# A helical minibinder against a haloarchaeal phosphatase-family protein

The surface that this binder covers is made almost entirely of loops. It takes in the target's N-terminal tail, two neighboring loops, the active-site loop, and a pair of arginines beyond it. The target is a protein tyrosine phosphatase family protein from Haloarculaceae. The binder is an 84-residue minibinder that meets this surface with two helices and the loops beside them.

No binding has been measured here: every structure and every outcome below is computed.

Target sequence: MALEHPVVCEQIGHRPLFIGSSRAAAEGTTEETFSDVVTVSSYALPLTTECIPLIDGAGVEYSQFKKAVEATREAYQRGGKVLVQCEVGMSRSAAIIATVLAVEEAKTFEEALEEVQRYRQRAAPRQPLRECAKQYLREEADSSDSLLG

Starting binder sequence: QFTYEDYLEYAKKIAKVLFKFLKSSGKAKVLIYKKGDKAVVRITNDNGEVEILEFDDSVHILENIVYDIIDYYELNASVEVKLN

Predicted complex (target, then binder):
């Protein structure tokens, strides 16, 4: 049994946006210098700039998911390098990044996830996180169309 | 409160049982539930083997750890979480 998993740190195409494992948020494990590190696993790491823990299952709270997406969007819109990291870089961080790409690039969640998977092949968000992502995207579409508020 | 050292300690205990049970039967089930102030991780396989682990942390933390192990190692195991 391996005691530690490897460093996962993958740039999503040419975007200053990276998906990673916990090892990517430790000091000295990658060549990258991140302006923001959004940690969505259970504990902060040395490089973490914002820690927004997500439950990787049916108990996930939409408000925490939304908070993680919005923190990532704000960091991404500032233009520096942003790492979104969970423990293994497959479920929680993939869901956040795919949601950000979906809204920022006008894609469906599925199209955005496929883009993430080109660079992190094993990205596979659990279904409750996919449901949160789709709820976020519905709310963004409704807010964009609303002229009453 | 919850640290990387806590994570590693819990993950090692759980992974050891999962690897043992999966080598024995090829399939495992993990039930996670609250017992008083503790989280219980009950691991079973198709051979009827049972291991019960108790932790001084939340069901949510243990659920995340179990999924991390399953995802990283691509284990043939299912997870059920029961919240009282």
């Amino acid at each position: 049994m391996a005691l530690e998993h490897p460093v996962v740190c993958e740039q999503i195409g040419h975007r200053p946006l990276f998906i990673g494992s916990s090892r990517a948020a430790a000091e000295g494990t990658t060549e990258e210098t991140f302006s923001d590190v959004v940690t969505v696993s259970s504990y902060a790491l040395p490089l973490t700039t914002e820690c927004i823990p997500l439950i990787d299952g049916a108990g996930v709270e939409y408000s925490q998911f939304k908070k993680a997406v919005e923190a990532t969007r704000e960091a991404y819109q500032r233009g520096g390098k942003v790492l979104v990291q969970c423990e293994v870089g497959m479920s929680r961080s993939a869901a956040i990044i795919a949601t950000v790409l979906a809204v920022e690039e006008a894609k469906t969640f599925e199209e955005a996830l496929e883009e993430v998977q080109r660079y992190r092949q094993r990205a596979a968000p659990r279904q409750p996180l996919r449901e949160c992502a789709k709820q976020y995207l519905r709310e963004e579409a409704d807010s964009s169309d609303s002229l009453l508020g | 409160q919850f640290t990387y050292e806590d994570y590693l300690e819990y993950a090692k205990k759980i992974a050891k049982v999962l690897f043992k049970f999966l080598k024995s039967s090829g399939k495992a089930k993990v039930l996670i539930y609250k017992k008083g102030d503790k989280a219980v991780v009950r691991i079973t396989n198709d051979n009827g083997e049972v291991e019960i682990l108790e932790f001084d942390d939340s069901v949510h933390i243990l659920e995340n750890i179990v999924y991390d192990i399953i995802d990283y190692y691509e284990l043939n195991a299912s997870v059920e979480v029961k919240l009282n």

On the target, the tail is Met1 to Pro6, the neighboring loops supply Ser42, Tyr43 and the stretch Leu54 to Gly59, and the arginines are Arg122 and Arg126. The active-site loop runs from Cys86 to Arg92; in this family it binds negatively charged phosphate. The binder's helix 1 lies near the tail and Tyr43. Its helix 2 carries most of the polar contacts, with Asn64, Asp68 and Asp71 all engaged. Each round below is compared with the parent sequence, meaning the best design so far.

## Leu8 and the target-facing side of helix 2

Round 1 is Leu8Val, on the binder's helix 1. Predicted binding is unchanged, and the parent sequence stays as it is. Leu8 only grazes the target's Leu3, and Val8 makes no lasting contact at all. Trimming a side chain that contributes so little contact would be expected to cost little.

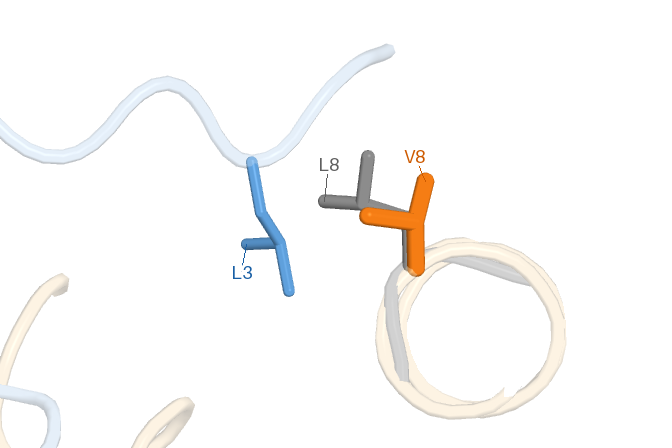
Close-up of Leu8Val, with the old side chain in gray, the new one in orange and the target's Leu3 in blue. Dashes in these pictures mark polar contacts in a single prediction; the description keeps to bonds found in a majority of the models.

Round 2 is Tyr67Gln, on helix 2. Predicted binding is reduced, so the substitution is dropped. Tyr67 lies against the target's Asp56 and Arg126. Gln67 keeps Arg126, adding a hydrogen bond to it, but loses Asp56. The likely reason is size: glutamine is smaller than tyrosine and covers less of this surface, which the new hydrogen bond does not seem to repay.

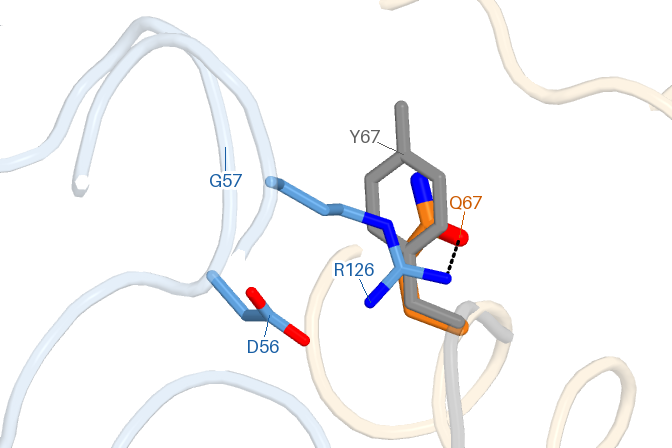
Close-up of Tyr67Gln with the target's Asp56, Gly57 and Arg126.

Round 3 is Glu63Arg, one turn earlier on helix 2. Predicted binding is strongly reduced, and Glu63 remains. Glu63 lightly touches the target's loop from Ile55 to Ala58. Arg63 does more there, packing against Gly57 and hydrogen-bonding to the backbone of Ala58, while the binder's Leu83 gains contact with Ala58. The losses fall elsewhere: Asn64 gives up its hydrogen bond to Ser42, Phe2 its contact with Tyr43, and Tyr67 its contact with Asp56. Arginine is the bulkier residue, and it may disturb its neighbors more than its own contacts repay.

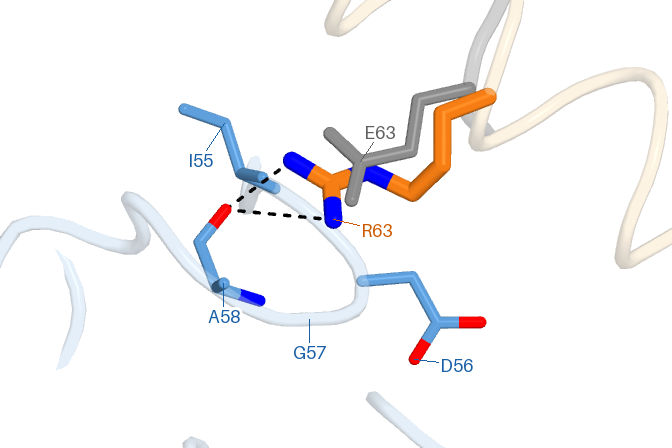
Close-up of Glu63Arg with the target's Ile55, Asp56, Gly57 and Ala58.

Round 4 is Asp68Lys, at the center of helix 2's contact with the active-site loop. Predicted binding is strongly reduced, and the parent sequence is kept. Asp68 forms a salt bridge with the target's Arg92 and packs against Glu87 and Val88, even though Glu87 and Asp56 put like charge nearby. With Lys68 the model finds no placement it can trust, so there are no new contacts to read. Reversing the charge would replace attraction to Arg92 with repulsion, which probably accounts for much of the loss.

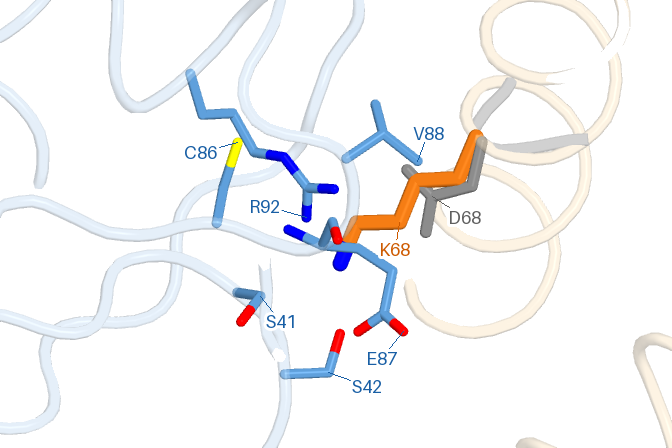
Close-up of Asp68Lys, laid onto the earlier design's pose, with the target's Ser41, Ser42, Cys86, Glu87, Val88 and Arg92.

## Helix 1 beside the tail and Tyr43

Round 5 pairs Leu8Lys + Ala15Val, both on helix 1. Predicted binding is improved, and both substitutions enter the parent sequence. Lys8 has no lasting contact with the target, where Leu8 had only grazed Leu3. At the other position, Ala15 packs against Met1, while Val15 merely brushes Leu3. The listed contacts therefore do not explain the gain, and because the two changes arrive together, neither can be given the credit.

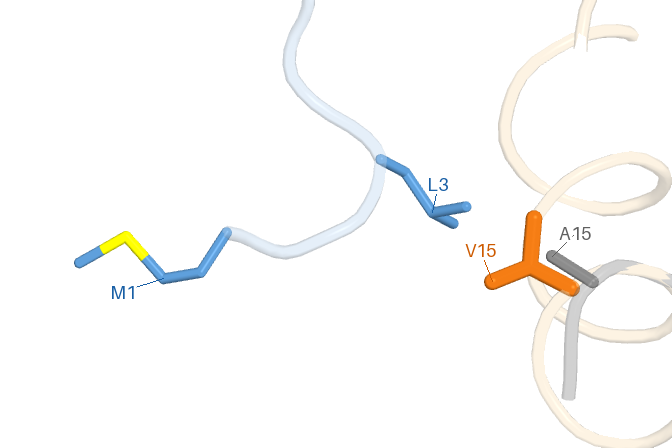
Close-up of Ala15Val with the target's Met1 and Leu3.

Round 6 is Tyr4Met, near the start of helix 1. Predicted binding is improved again, and Met4 is carried forward. Tyr4 packs against the target's Tyr43, and so does Met4, so the contacts alone do not separate them. Methionine is nonpolar and flexible, which suits an aromatic neighbor and may help here, but that is only a tentative reading.

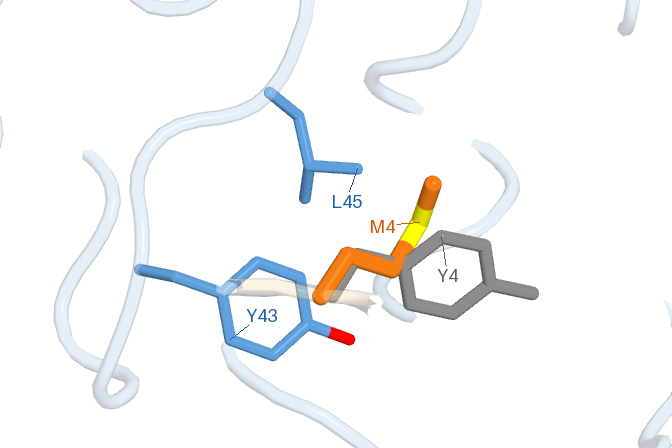
Close-up of Tyr4Met with the target's Tyr43 and Leu45.

## Helix 2 across the target's loops

Round 7 is Glu63Gln. Predicted binding is improved, and Gln63 joins the parent sequence. Glu63 makes only light contact with the loop from Ile55 to Ala58, whereas Gln63 hydrogen-bonds to the backbone of Asp56 and Ala58. Glutamine is about the same size as glutamate but carries no charge, so it probably sits more easily beside the acidic Asp56.

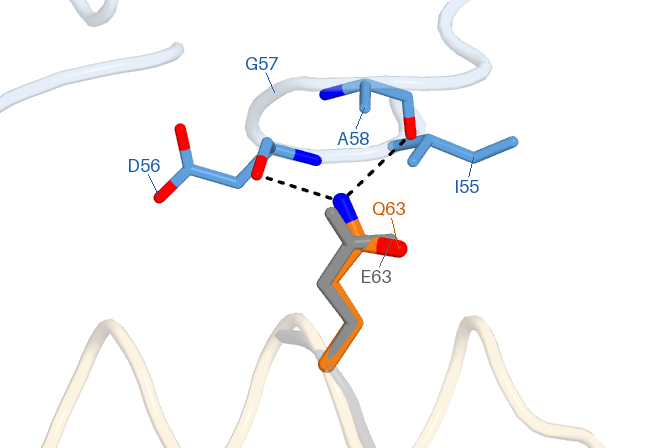
Close-up of Glu63Gln with the target's Ile55, Asp56, Gly57 and Ala58.

Round 8 is Tyr72Thr, near the end of helix 2. Predicted binding is unchanged, and Tyr72 stays. Tyr72 packs against His5 and Pro6 in the tail, and its backbone hydrogen-bonds to Arg122. Thr72 touches Leu3 and His5 instead, and the bond to Arg122 is gone. Other binder residues pick up contacts: Ala11 with Leu3, Phe19 with Met1, and Tyr73 through a hydrogen bond to the backbone of Glu4. These gains may offset what the smaller side chain gives up.

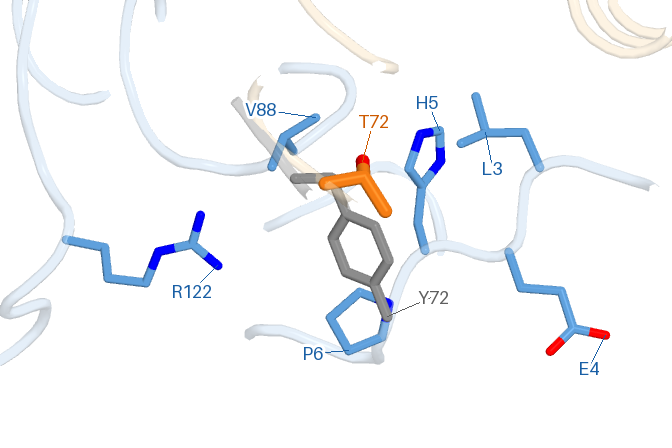
Close-up of Tyr72Thr with the target's Leu3, Glu4, His5, Pro6, Val88 and Arg122.

Round 9 is Asp68Arg. Predicted binding is strongly reduced, and Asp68 is retained. As with lysine, the model cannot settle on a trustworthy placement for the variant. Arginine also puts positive charge where Asp68 pairs with the target's Arg92, so the same charge clash is the likely cause.

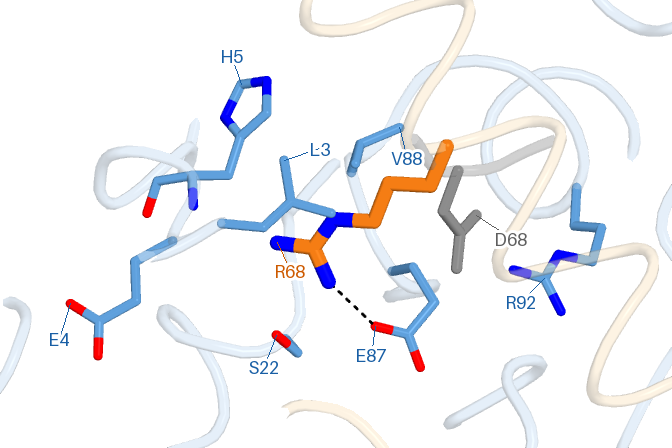
Close-up of Asp68Arg with the target's Leu3, Glu4, His5, Ser22, Glu87, Val88 and Arg92.

Round 10 is Glu74Ala, in the loop after helix 2. Predicted binding is unchanged, and the parent sequence stands. Glu74 packs against the target's Arg122 and forms a salt bridge with it; Ala74 is left with a faint touch. Losing a charge pair without a predicted penalty suggests that this one adds little.

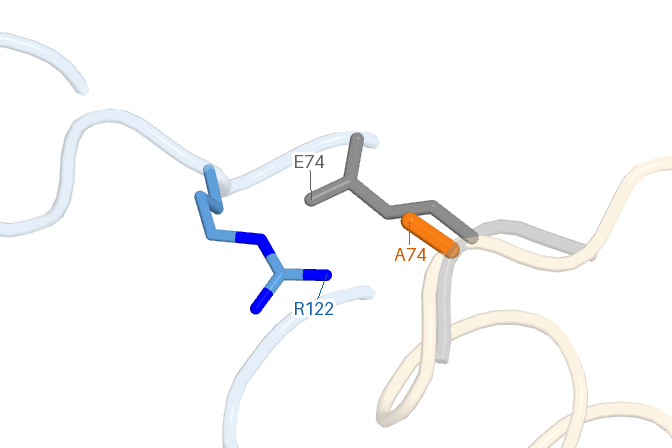
Close-up of Glu74Ala with the target's Arg122.

Round 11 is Tyr67Arg. Predicted binding is essentially level with the parent sequence, which is not replaced. In this parent, Tyr67 packs against Arg126 alone. Arg67 covers both Asp56 and Arg126 and hydrogen-bonds to the backbone of Asp56, though it brings like charge close to Arg126. Around it, Ala11 gains Leu3, while Gln63 gains Gly57 but loses its hydrogen bond to Asp56. A long side chain can evidently span this spot, and the repulsion from Arg126 may cancel the benefit.

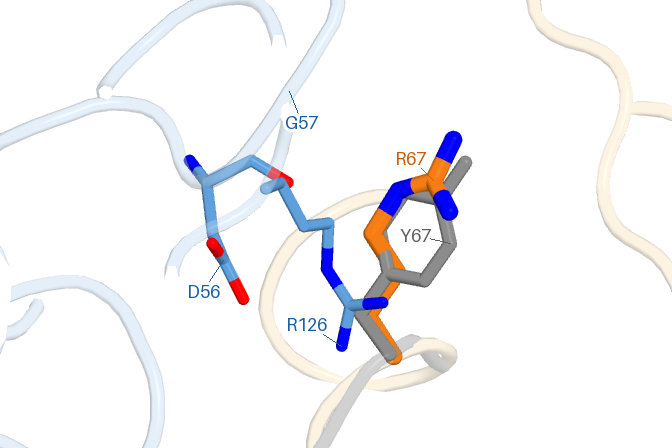
Close-up of Tyr67Arg with the target's Asp56, Gly57 and Arg126.

## The binder's N-terminal loop and the outer contacts

Round 12 is Thr3Ile, in the loop before helix 1. Predicted binding is unchanged, and Thr3 is kept. Both side chains only skim the target's Tyr43. With so little contact to begin with, exchanging a polar residue for a greasy one has little to act on.

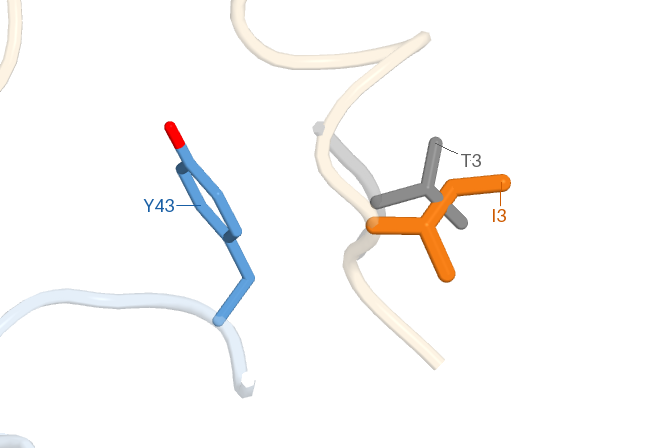
Close-up of Thr3Ile with the target's Tyr43.

Round 13 combines Lys12Arg + Glu74Pro, one on helix 1 and the other in the loop after helix 2. Predicted binding is about the same, and neither substitution is adopted. Lys12 packs against Met1, while Arg12 lightly touches Met1 and Ala2. Pro74, like alanine before it, loses the salt bridge to Arg122 and keeps only slight contact. Arginine preserves the positive charge at position 12, which may be why the swap is tolerated.

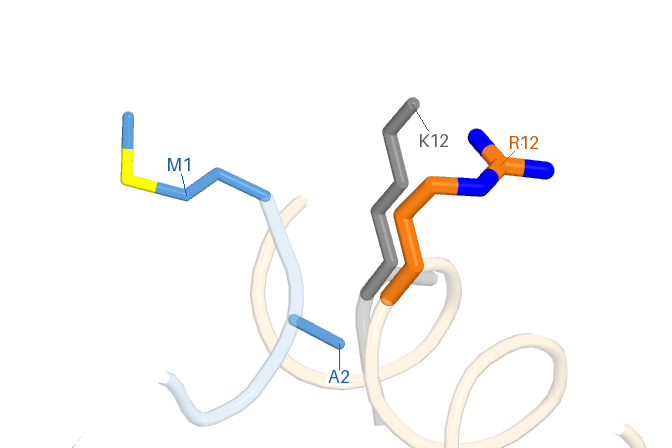
Close-up of Lys12Arg with the target's Met1 and Ala2.

## The active-site loop, Phe2 and the tail

Round 14 is Asp68Glu. Predicted binding is strongly reduced, and Asp68 stays in place. Glu68 keeps the salt bridge with Arg92 and the packing against Glu87, but loses Val88. Since the charge is unchanged, the extra length of glutamate is the probable problem: this spot seems to need a short acid as well as a negative one.

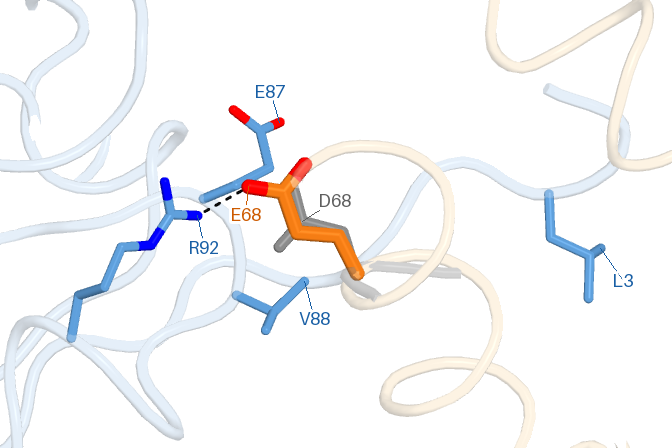
Close-up of Asp68Glu with the target's Leu3, Glu87, Val88 and Arg92.

Round 15 joins Phe2Trp + Gln63Arg, the first in the N-terminal loop and the second on helix 2. Predicted binding is strongly reduced, and the parent sequence is unaltered. Phe2 packs against Ser42 and Tyr43, which Trp2 scarcely reaches. Arg63 packs against Gly57 and bonds to the backbone of Ala58, but the bond to Asp56 is lost, as is Asn64's hydrogen bond to Ser42. Tyr72 gains Val88. Arginine at 63 also fails alone in an earlier parent, so its bulk is a likely contributor; the effect of Trp2 remains unresolved.

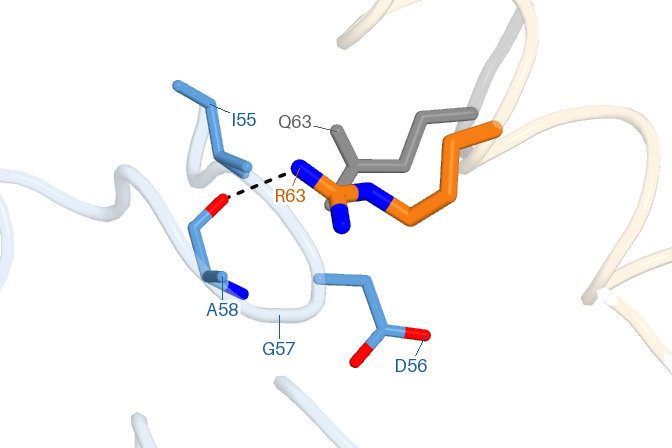
Close-up of Gln63Arg with the target's Ile55, Asp56, Gly57 and Ala58.

Round 16 is Tyr72Phe. Predicted binding is unchanged, and Tyr72 remains. Phe72 keeps His5, Pro6 and the backbone hydrogen bond to Arg122, and adds Leu3. Phenylalanine is tyrosine without its hydroxyl, so that group appears dispensable.

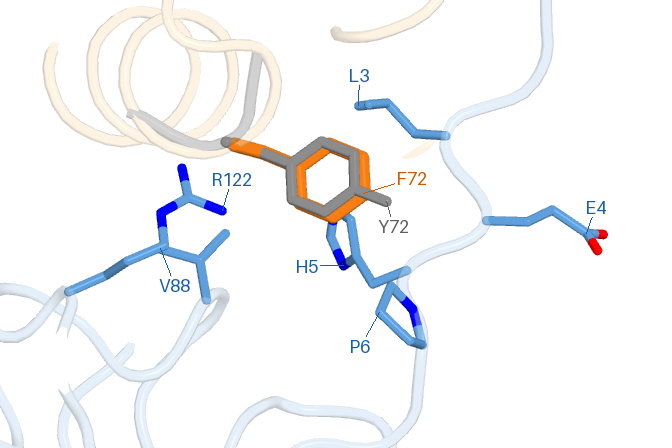
Close-up of Tyr72Phe with the target's Leu3, Glu4, His5, Pro6, Val88 and Arg122.

## The final design

The best design is the parent sequence from round 7, carrying Tyr4Met, Leu8Lys, Ala15Val and Glu63Gln. Its predicted binding is greatly improved over the starting design, and its modelled interface is confident.

Final binder sequence: QFTMEDYKEYAKKIVKVLFKFLKSSGKAKVLIYKKGDKAVVRITNDNGEVEILEFDDSVHILQNIVYDIIDYYELNASVEVKLN

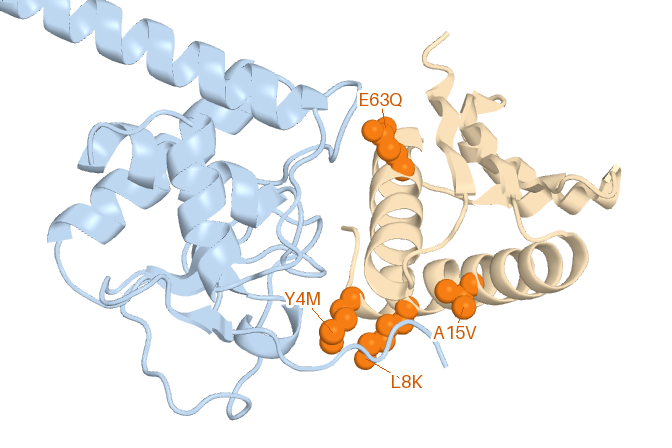
The whole final complex, with the target in pale blue, the binder in pale orange, and the side chains that differ from the start as orange spheres.

## What this target wants from a binder

The predictions favor building around helix 2. Position 68, facing Arg92 and Val88, calls for aspartate: both positively charged residues and the longer glutamate are strongly disfavored. Position 63, beside the loop from Ile55 to Ala58, favors a neutral, polar side chain of glutamine's size, and arginine is best avoided. Position 67 wants reach across Asp56 and Arg126; tyrosine and arginine score alike in prediction, while glutamine falls short.

Asn64 and Asp71 hold polar contacts with Ser42 and Arg126 in the final model. They were never varied, so keeping them is prudent rather than proven.

On helix 1, methionine is favored over tyrosine at position 4, against Tyr43. Lysine at 8 and valine at 15 are favored only as a pair. Phe2 is worth keeping, although the case against tryptophan is confounded by the arginine that came with it.

The edges are more forgiving. Position 72 accepts tyrosine, phenylalanine or threonine, position 3 accepts threonine or isoleucine, and position 74 does not need its acid. Arginine for lysine at 12 looks neutral too, though it was tried only alongside a change at 74.